# Tuning a minibinder against an MmcQ/YjbR family protein

The target is an MmcQ/YjbR family DNA-binding protein from Alphaproteobacteria.

Target sequence: MDREAFNAFCAAFPASEHVVQWGNADVWKAGGKLFAVCGWADGRDAFTFKAGDIAFEVLQERPGVRPAPYLASRGMKWLQQFDDDGLTDTELKEQITLSYQMVTAKLSKKKRAELGIPEPQQTQDGR

Starting binder: GPRERKARAIIEDALEALREAGASRRQRRKIKKILEDFAELVLNNNLSLKEVFDGILVVLDKIEKVYPEADGDLYDDILKLLAELY

Co-folded model of the target and the binder:
């Protein structure tokens, strides 16, 4: 996946917002919450996203994927695909989707309703 | 000026995140000093992006010592707020 495809994918999420900052990184937010970045910390087309606990432990072991610079300590669990061999496009899209869901789940129910953001699927099913 | 006003707003938002996470008024008063010192450092110097982010990690370590119950979600919020100083 290249930067153009990444931006198109992120733009399709409800209430997604785009800014360019932090050294020409493409930064994607929803409800003021960061969920994905292209170009974090090194200016290349590296893709950064928030990971669930299991994905963080498993995927950081994969060649081409690493704990995201500055965002992977003190309980922060962000990963970066820094090599195009790291994740397939399907895997990367799945991780960005999960990142969006995790960060928007932290918004209040009222805020999600105001922004048109879907309710979190797993909050009630208990896993 | 405008930079100082933005820095004050950033600090207030970080303190509100700390309050919502459960930090006491005494803890928030200590952390406010830490945040103000860091903001002053950024405002009065021509720091690179790397220097700002390295400095943010030092601030998070100081916060952890004052409020050890802080979790990754709180650090996510504080880091992103402080990054706006750049």
């Amino acid at each position: 996946m290249d930067r153009e495809a990444f931006n198109a994918f992120c733009a399709a999420f409800p209430a997604s917002e785009h800014v360019v900052q932090w050294g020409n990184a493409d930064v994607w937010k929803a409800g003021g919450k960061l969920f994905a970045v292209c170009g974090w910390a090194d200016g290349r087309d590296a893709f950064t996203f928030k990971a669930g606990d299991i994905a963080f432990e498993v995927l950081q072991e994969r060649p081409g994927v690493r704990p995201a610079p500055y965002l992977a300590s003190r309980g922060m669990k962000w990963l970066q695909q820094f090599d195009d061999d790291g994740l397939t496009d399907t895997e990367l899209k799945e991780q960005i989707t999960l990142s969006y869901q995790m960060v928007t789940a932290k918004l209040s129910k009222k805020k999600r309703a105001e922004l048109g953001i879907p309710e979190p699927q797993q909050t009630q099913d208990g896993r | 000026g405008p930079r100082e006003r933005k820095a004050r707003a950033i600090i207030e938002d970080a303190l509100e995140a700390l309050r919502e996470a459960g930090a006491s008024r005494r803890q928030r008063r200590k952390i406010k000093k830490i945040l103000e010192d860091f903001a002053e450092l950024v405002l009065n110097n021509n720091l690179s992006l790397k220097e700002v982010f390295d400095g943010i990690l030092v601030v998070l370590d100081k916060i952890e010592k004052v409020y050890p119950e802080a979790d990754g979600d709180l650090y996510d919020d504080i880091l992103k707020l402080l990054a706006e100083l750049y």

All structures and binding changes here are computed predictions, not measurements.

## 1. D54L+Y75W

Q: How does D54L+Y75W compare with the starting binder, our initial reference?

A: It scores far below. Binder Asp54 in helix 3 grazes target Tyr70, while Tyr75 in helix 4 rests against target Arg74 and Met76. The mutant cannot be placed confidently, and neither mutation can be blamed alone.

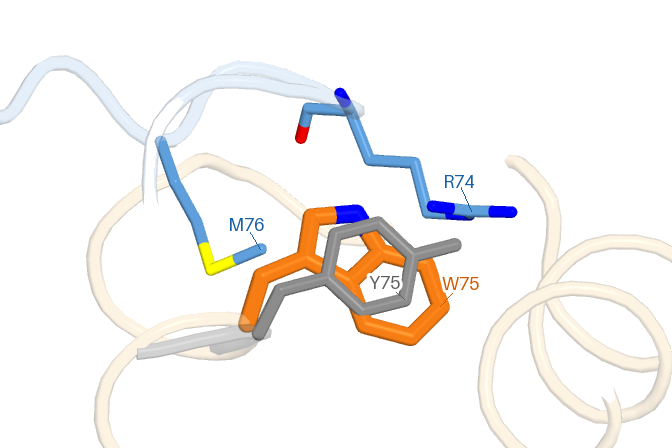
Y75W overlaid on the reference pose, with the old side chain gray, the new one orange, and target Arg74 and Met76 blue. Throughout, dashed lines are the polar contacts of just the one model drawn; only those that persist from model to model count as bonds in the text.

## 2. D77E

Q: What does D77E do in helix 4?

A: Predicted affinity decreases sharply. Binder Asp77 forms a salt bridge with target Lys33, whereas the mutant has no reliable pose. Glutamate keeps the charge but is longer, so reach may matter.

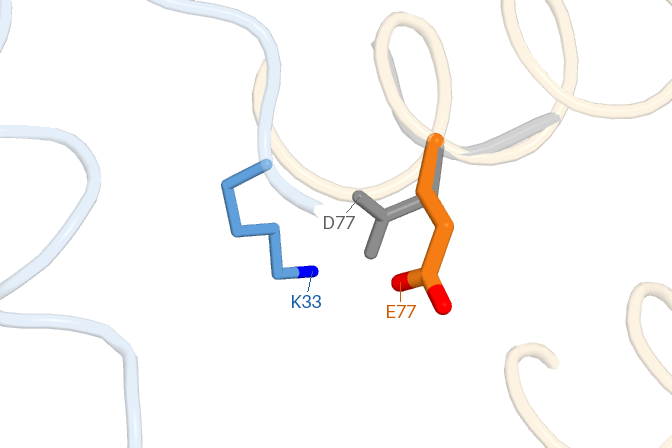
D77E overlaid on the reference pose, beside target Lys33.

## 3. G72Y

Q: What happens when G72Y adds a ring to helix 4?

A: The mutant scores far below the reference. Binder Gly72 skims target Arg74, Gly75 and Met76; tyrosine presses against that Gly75. The contact alone does not explain the loss, though room beside this loop may be limited.

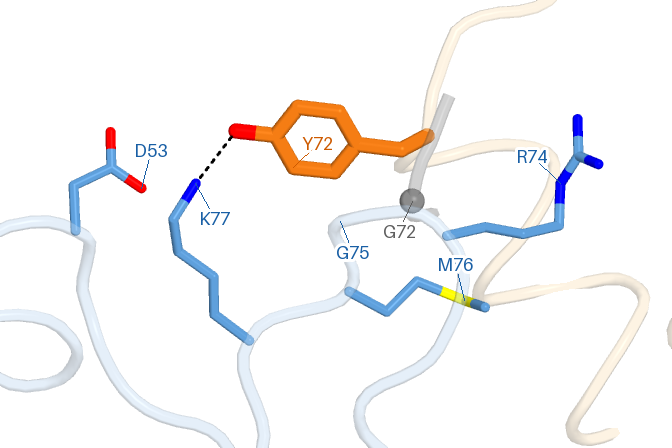
G72Y near target Arg74, Gly75 and Met76.

## 4. D73E+D77Q

Q: How does D73E+D77Q fare?

A: It is predicted to diminish binding greatly. Binder Asp73 in helix 4 pairs with target Lys50 and Lys106, and Asp77 with target Lys33. Lengthening both while neutralizing one may upset these salt bridges; no dependable complex emerges.

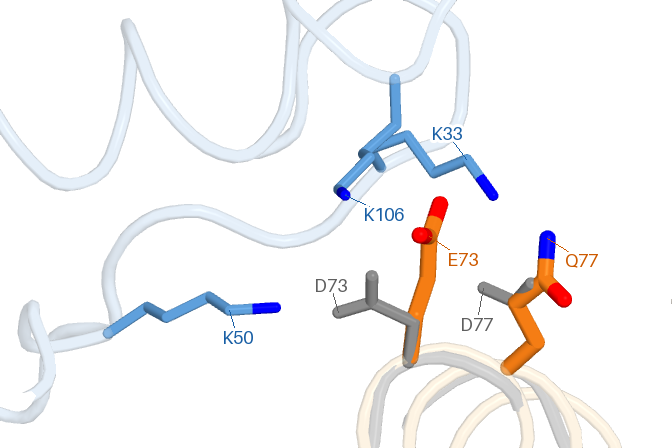
D73E+D77Q overlaid on the reference pose, with target Lys33, Lys50 and Lys106.

## 5. Y75I

Q: What follows when Y75I trades a ring for a branched chain?

A: Predicted affinity decreases steeply, and the binder's placement becomes uncertain. Isoleucine may lack the flat face that binder Tyr75 offers target Arg74 and Met76.

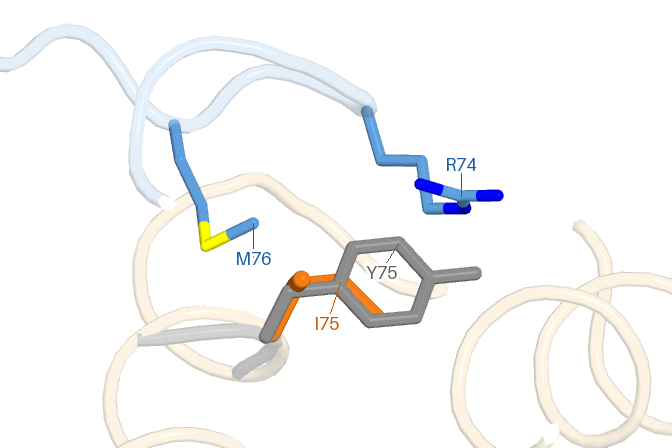
Y75I overlaid on the reference pose, beside target Arg74 and Met76.

## 6. L79K

Q: Where does L79K, in helix 4, land?

A: It scores far below the reference, without a convincing pose. Binder Leu79 nestles against target Leu71 and Met76, a greasy patch where a charge is probably costly to bury.

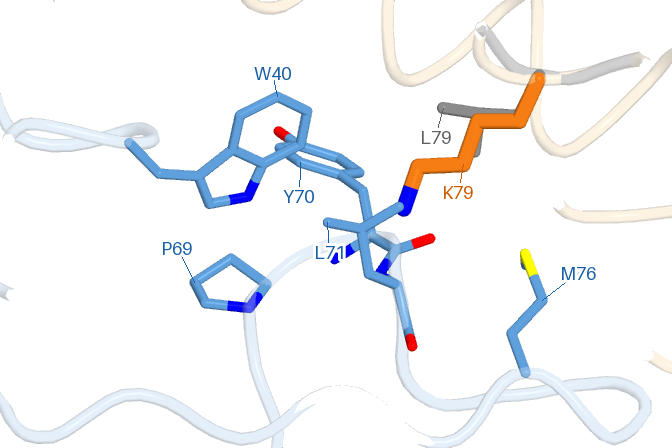
L79K overlaid on the reference pose, near target Tyr70, Leu71 and Met76.

## 7. L57F+L60F

Q: What does L57F+L60F do in helix 3?

A: Predicted affinity decreases. Binder position 57 keeps its contact with target Tyr70, and position 60 adds target Met76 to Arg74. Binder Asp73 also settles against target Lys106. These added contacts leave the decline unexplained.

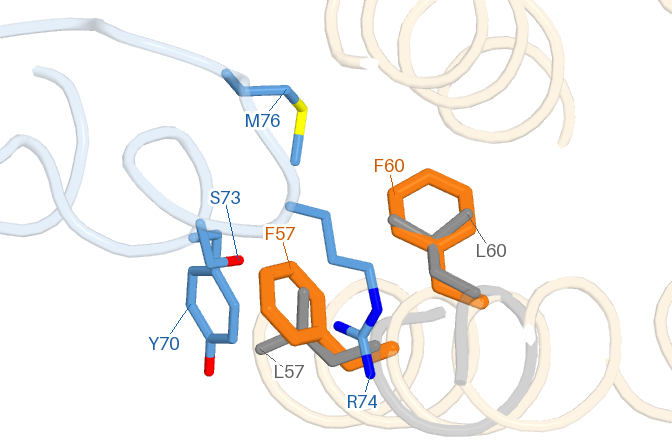
L57F+L60F with target Tyr70, Arg74 and Met76.

## 8. D73Q+Y75E

Q: What if D73Q+Y75E moves a negative charge along helix 4?

A: The mutant scores far below the reference and cannot be positioned reliably. Binder position 73 loses the charge facing target Lys50 and Lys106, and position 75 the ring against target Arg74 and Met76. Either could be responsible.

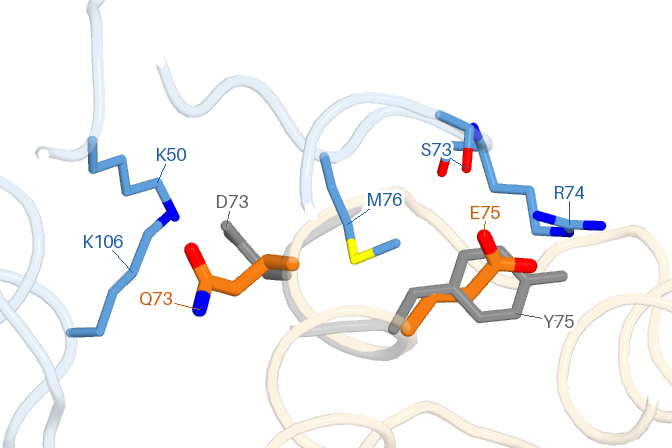
D73Q+Y75E overlaid on the reference pose, with target Lys50, Arg74, Met76 and Lys106.

## 9. D73L+D77W

Q: How does D73L+D77W compare?

A: It is predicted to diminish binding severely, leaving the pose unresolved. Hydrophobic side chains cannot replace the binder's salt bridges to target Lys33, Lys50 and Lys106, a likely cause.

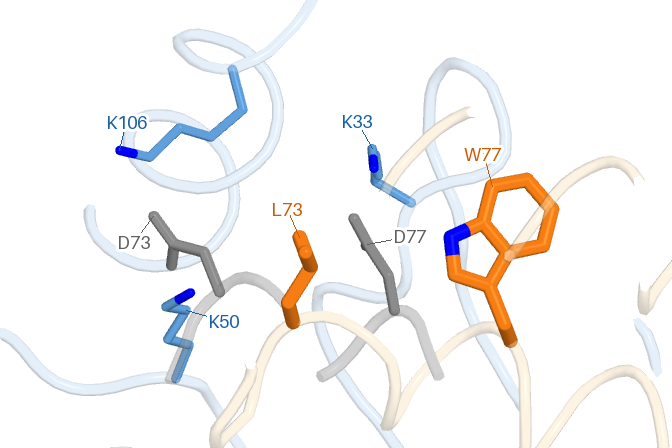
D73L+D77W overlaid on the reference pose, facing target Lys33, Lys50 and Lys106.

## 10. L79F

Q: What happens with L79F?

A: Predicted affinity increases greatly, and this mutant becomes the reference. Where binder Leu79 meets target Leu71 and Met76, Phe79 meets target Trp40, Tyr70 and Leu71. The larger ring probably fills this aromatic patch better. Binder Leu57 also reaches target Arg74, and binder Ala83 gains a backbone hydrogen bond with target Trp22.

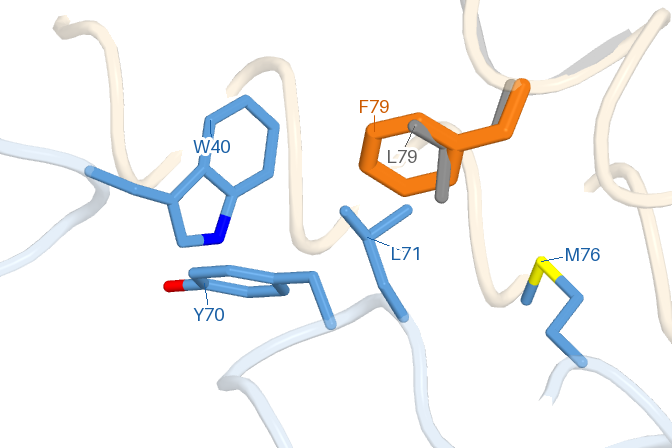
L79F among target Trp40, Tyr70, Leu71 and Met76.

## 11. D77N+F79L

Q: How does D77N+F79L fare against the new reference?

A: It scores far below, with no trustworthy pose. The binder gives up the ring against target Trp40, Tyr70 and Leu71 and the charge facing target Lys33. Since the starting binder docks with Leu79, Asn77 appears harmful in itself.

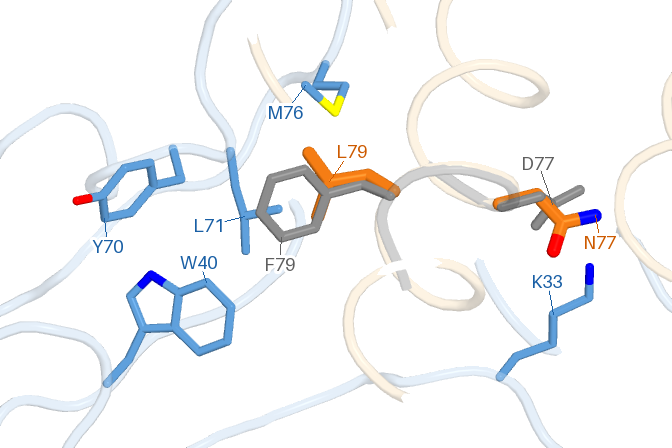
D77N+F79L overlaid on the reference pose, with target Lys33, Trp40, Tyr70 and Leu71.

## 12. D73F+D77S

Q: What is the effect of D73F+D77S?

A: Predicted affinity decreases sharply, and no clear binding mode remains. Both binder acids are gone, presumably leaving target Lys33, Lys50 and Lys106 short of partners.

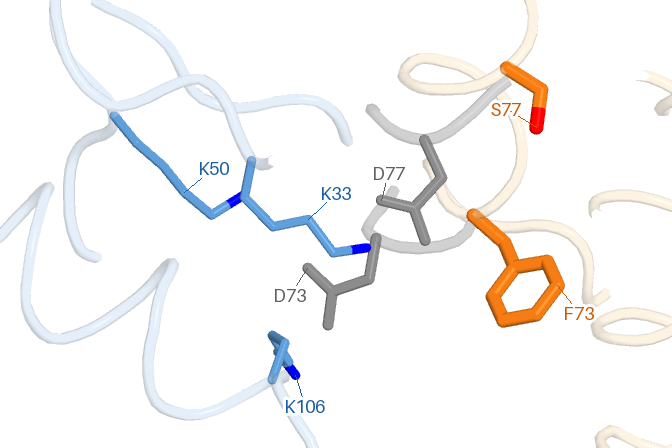
D73F+D77S overlaid on the reference pose, near target Lys33, Lys50 and Lys106.

## 13. D77Y

Q: And D77Y by itself?

A: This mutant scores far below the reference, its placement in doubt. Bulky, neutral tyrosine cannot reproduce binder Asp77's salt bridge to target Lys33, again suggesting that a short acid fits best.

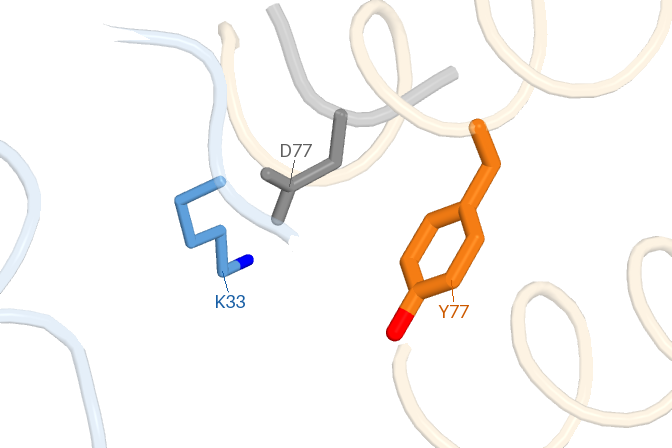
D77Y overlaid on the reference pose, beside target Lys33.

## 14. F53R+E84H

Q: What comes of F53R+E84H, spanning helices 3 and 4?

A: The pair is predicted to diminish binding greatly and yields no credible pose. Binder Phe53 lies against target Trp22, Trp40 and Tyr70, while Glu84 hydrogen-bonds to target Gln21 and pairs with target Lys29. Disturbing either site could account for the loss.

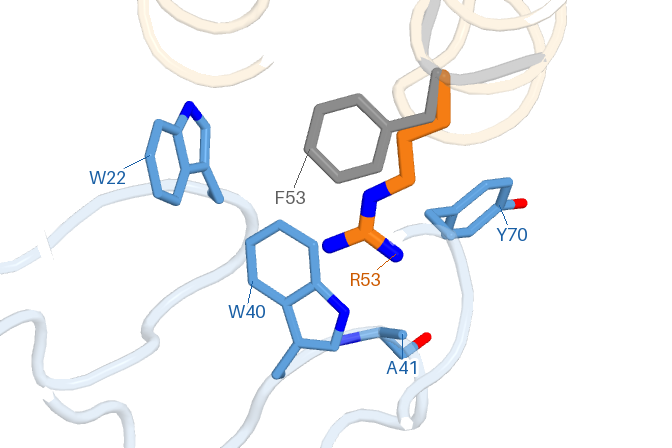
F53R overlaid on the reference pose, among target Trp22, Trp40 and Tyr70.

## 15. F53I+L57Y

Q: What if F53I+L57Y moves the aromatic ring one turn along helix 3?

A: Predicted affinity decreases steeply, and the docking is uncertain. Binder Ile53 may underfill the patch at target Trp22, Trp40 and Tyr70, or Tyr57 may fit poorly where leucine meets target Tyr70 and Arg74.

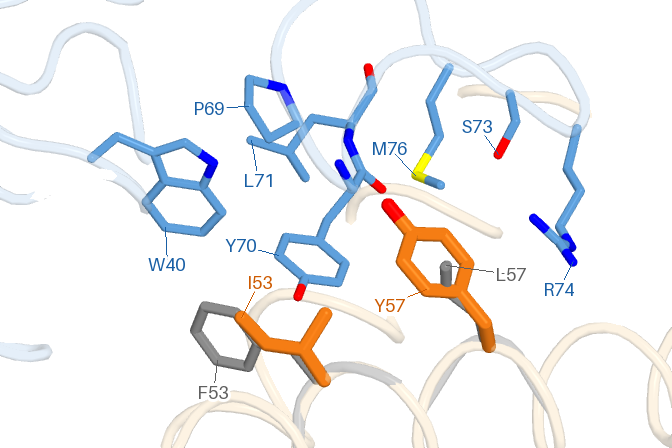
F53I+L57Y overlaid on the reference pose, with target Trp40, Tyr70 and Arg74.

## 16. K50V

Q: How does K50V, in the binder's helix 3, turn out?

A: It scores far below the reference and lacks a reliable pose. Binder Lys50 only brushes target Tyr70, so the contacts do not explain this.

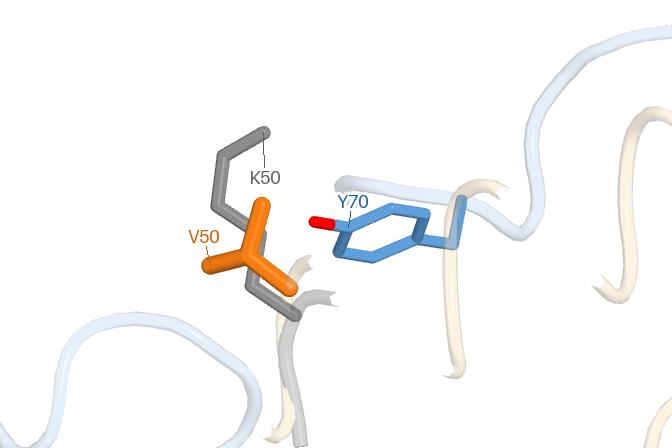
K50V overlaid on the reference pose, near target Tyr70.

## 17. L57D+K80E

Q: What happens when L57D+K80E adds negative charge?

A: The pair is predicted to boost binding and becomes the reference. Binder Leu57 leans on target Tyr70 and Arg74; Asp57 instead engages that arginine through a salt bridge and a backbone hydrogen bond. Binder Lys80 touches target Leu34 and Trp78; Glu80 keeps the Leu34 contact and hydrogen-bonds to its backbone.

Elsewhere, binder Asp54 settles against target Tyr70, Phe79 trades target Trp40 for Trp22, and binder Ala83 loses its hydrogen bond. Acids plausibly suit this basic surface, but neither mutation earns the credit alone.

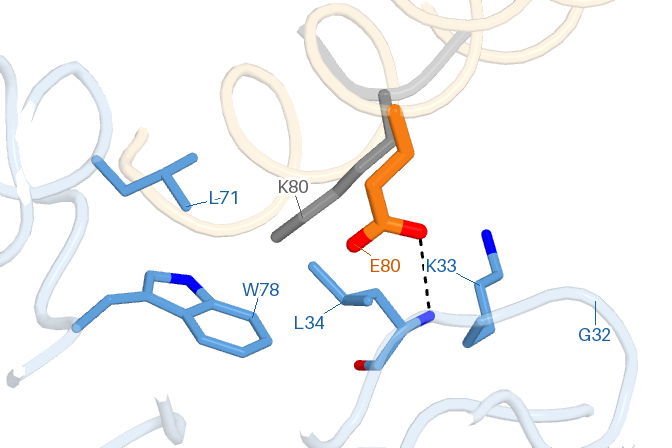
K80E near target Lys33, Leu34 and Trp78.

## 18. D57Y

Q: Where does D57Y land?

A: It scores below the reference. Binder Tyr57 contacts target Tyr70 and hydrogen-bonds to target Ser73, giving up aspartate's links to target Arg74. Binder Glu64 now pairs with that arginine, apparently without making up the difference.

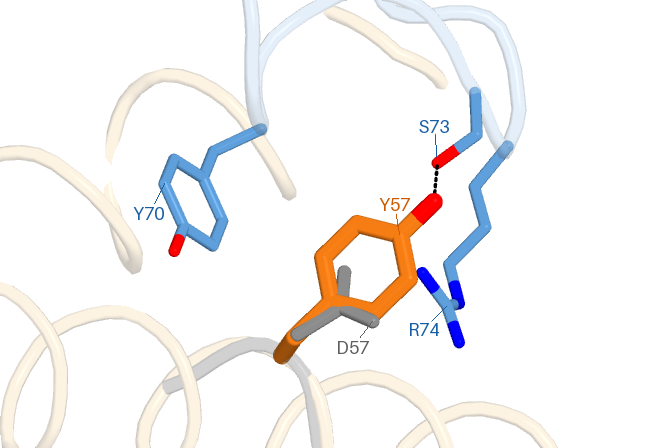
D57Y with target Tyr70, Ser73 and Arg74.

## 19. D57G+Y75A

Q: What do the smaller side chains of D57G+Y75A do?

A: Predicted affinity decreases greatly. Binder Gly57 only grazes target Tyr70 and Arg74, and Ala75 scarcely reaches target Arg74 and Met76. The binder shifts, its Phe79 moving from target Trp22 to Met76 and its Asp54 losing a hydrogen bond to target Tyr70. A looser hold on the target's Arg74 loop is a likely cause.

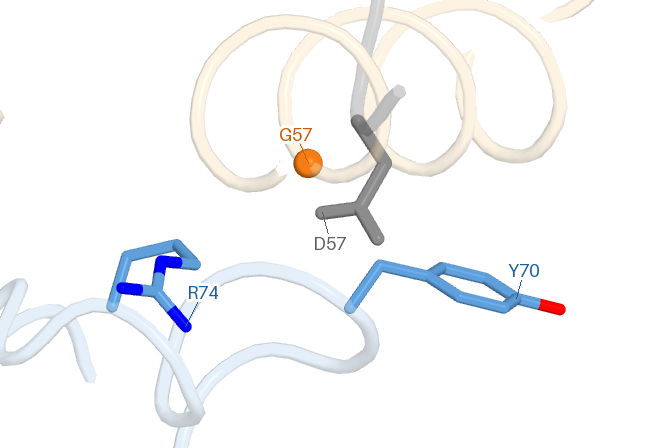
D57G beside target Tyr70 and Arg74.

## What the predictions favor

The best design is mutant 17, which carries L57D+L79F+K80E and scores far above the start.

Final binder: GPRERKARAIIEDALEALREAGASRRQRRKIKKILEDFAELVLNNNLSLKEVFDGIDVVLDKIEKVYPEADGDLYDDIFELLAELY

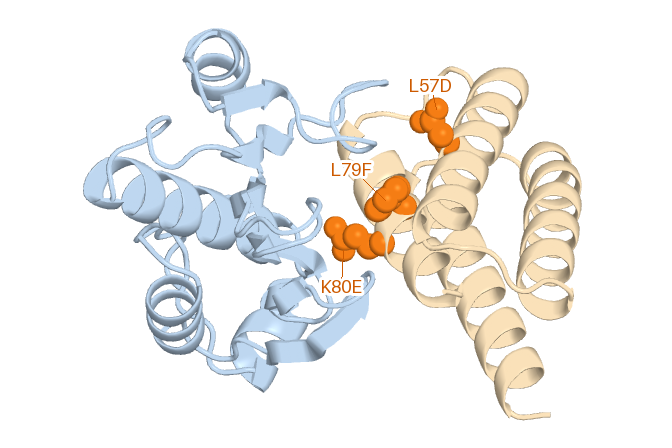
The final complex, with the target pale blue, the binder pale orange, and side chains that differ from the start as orange spheres.

The predictions favor an aromatic center on binder helices 3 and 4. Phe53 and Phe79 together cover target Trp22, Trp40, Tyr70 and Leu71, with binder Leu49 and Ala83 also against that Trp22. Binder Leu60 and Tyr75 supply nonpolar surface for target Arg74 and Met76.

Around this center, they favor acids. Binder Asp73 pairs with target Lys50 and Lys106, Asp76 with target Lys50, Asp77 with target Lys33, Glu84 with target Lys29, and Asp57 and Asp61 with target Arg74. Binder Asp54, Asp76 and Glu80 hydrogen-bond to target Tyr70, Trp78 and the Leu34 backbone, respectively.

On the binder, the predictions disfavor replacing Asp77, even with glutamate, along with lysine at 79, isoleucine at 75, tyrosine at 57 or 72, and valine at 50. Keeping Phe53 and Asp73 also looks prudent, although their replacements appear only alongside other mutations.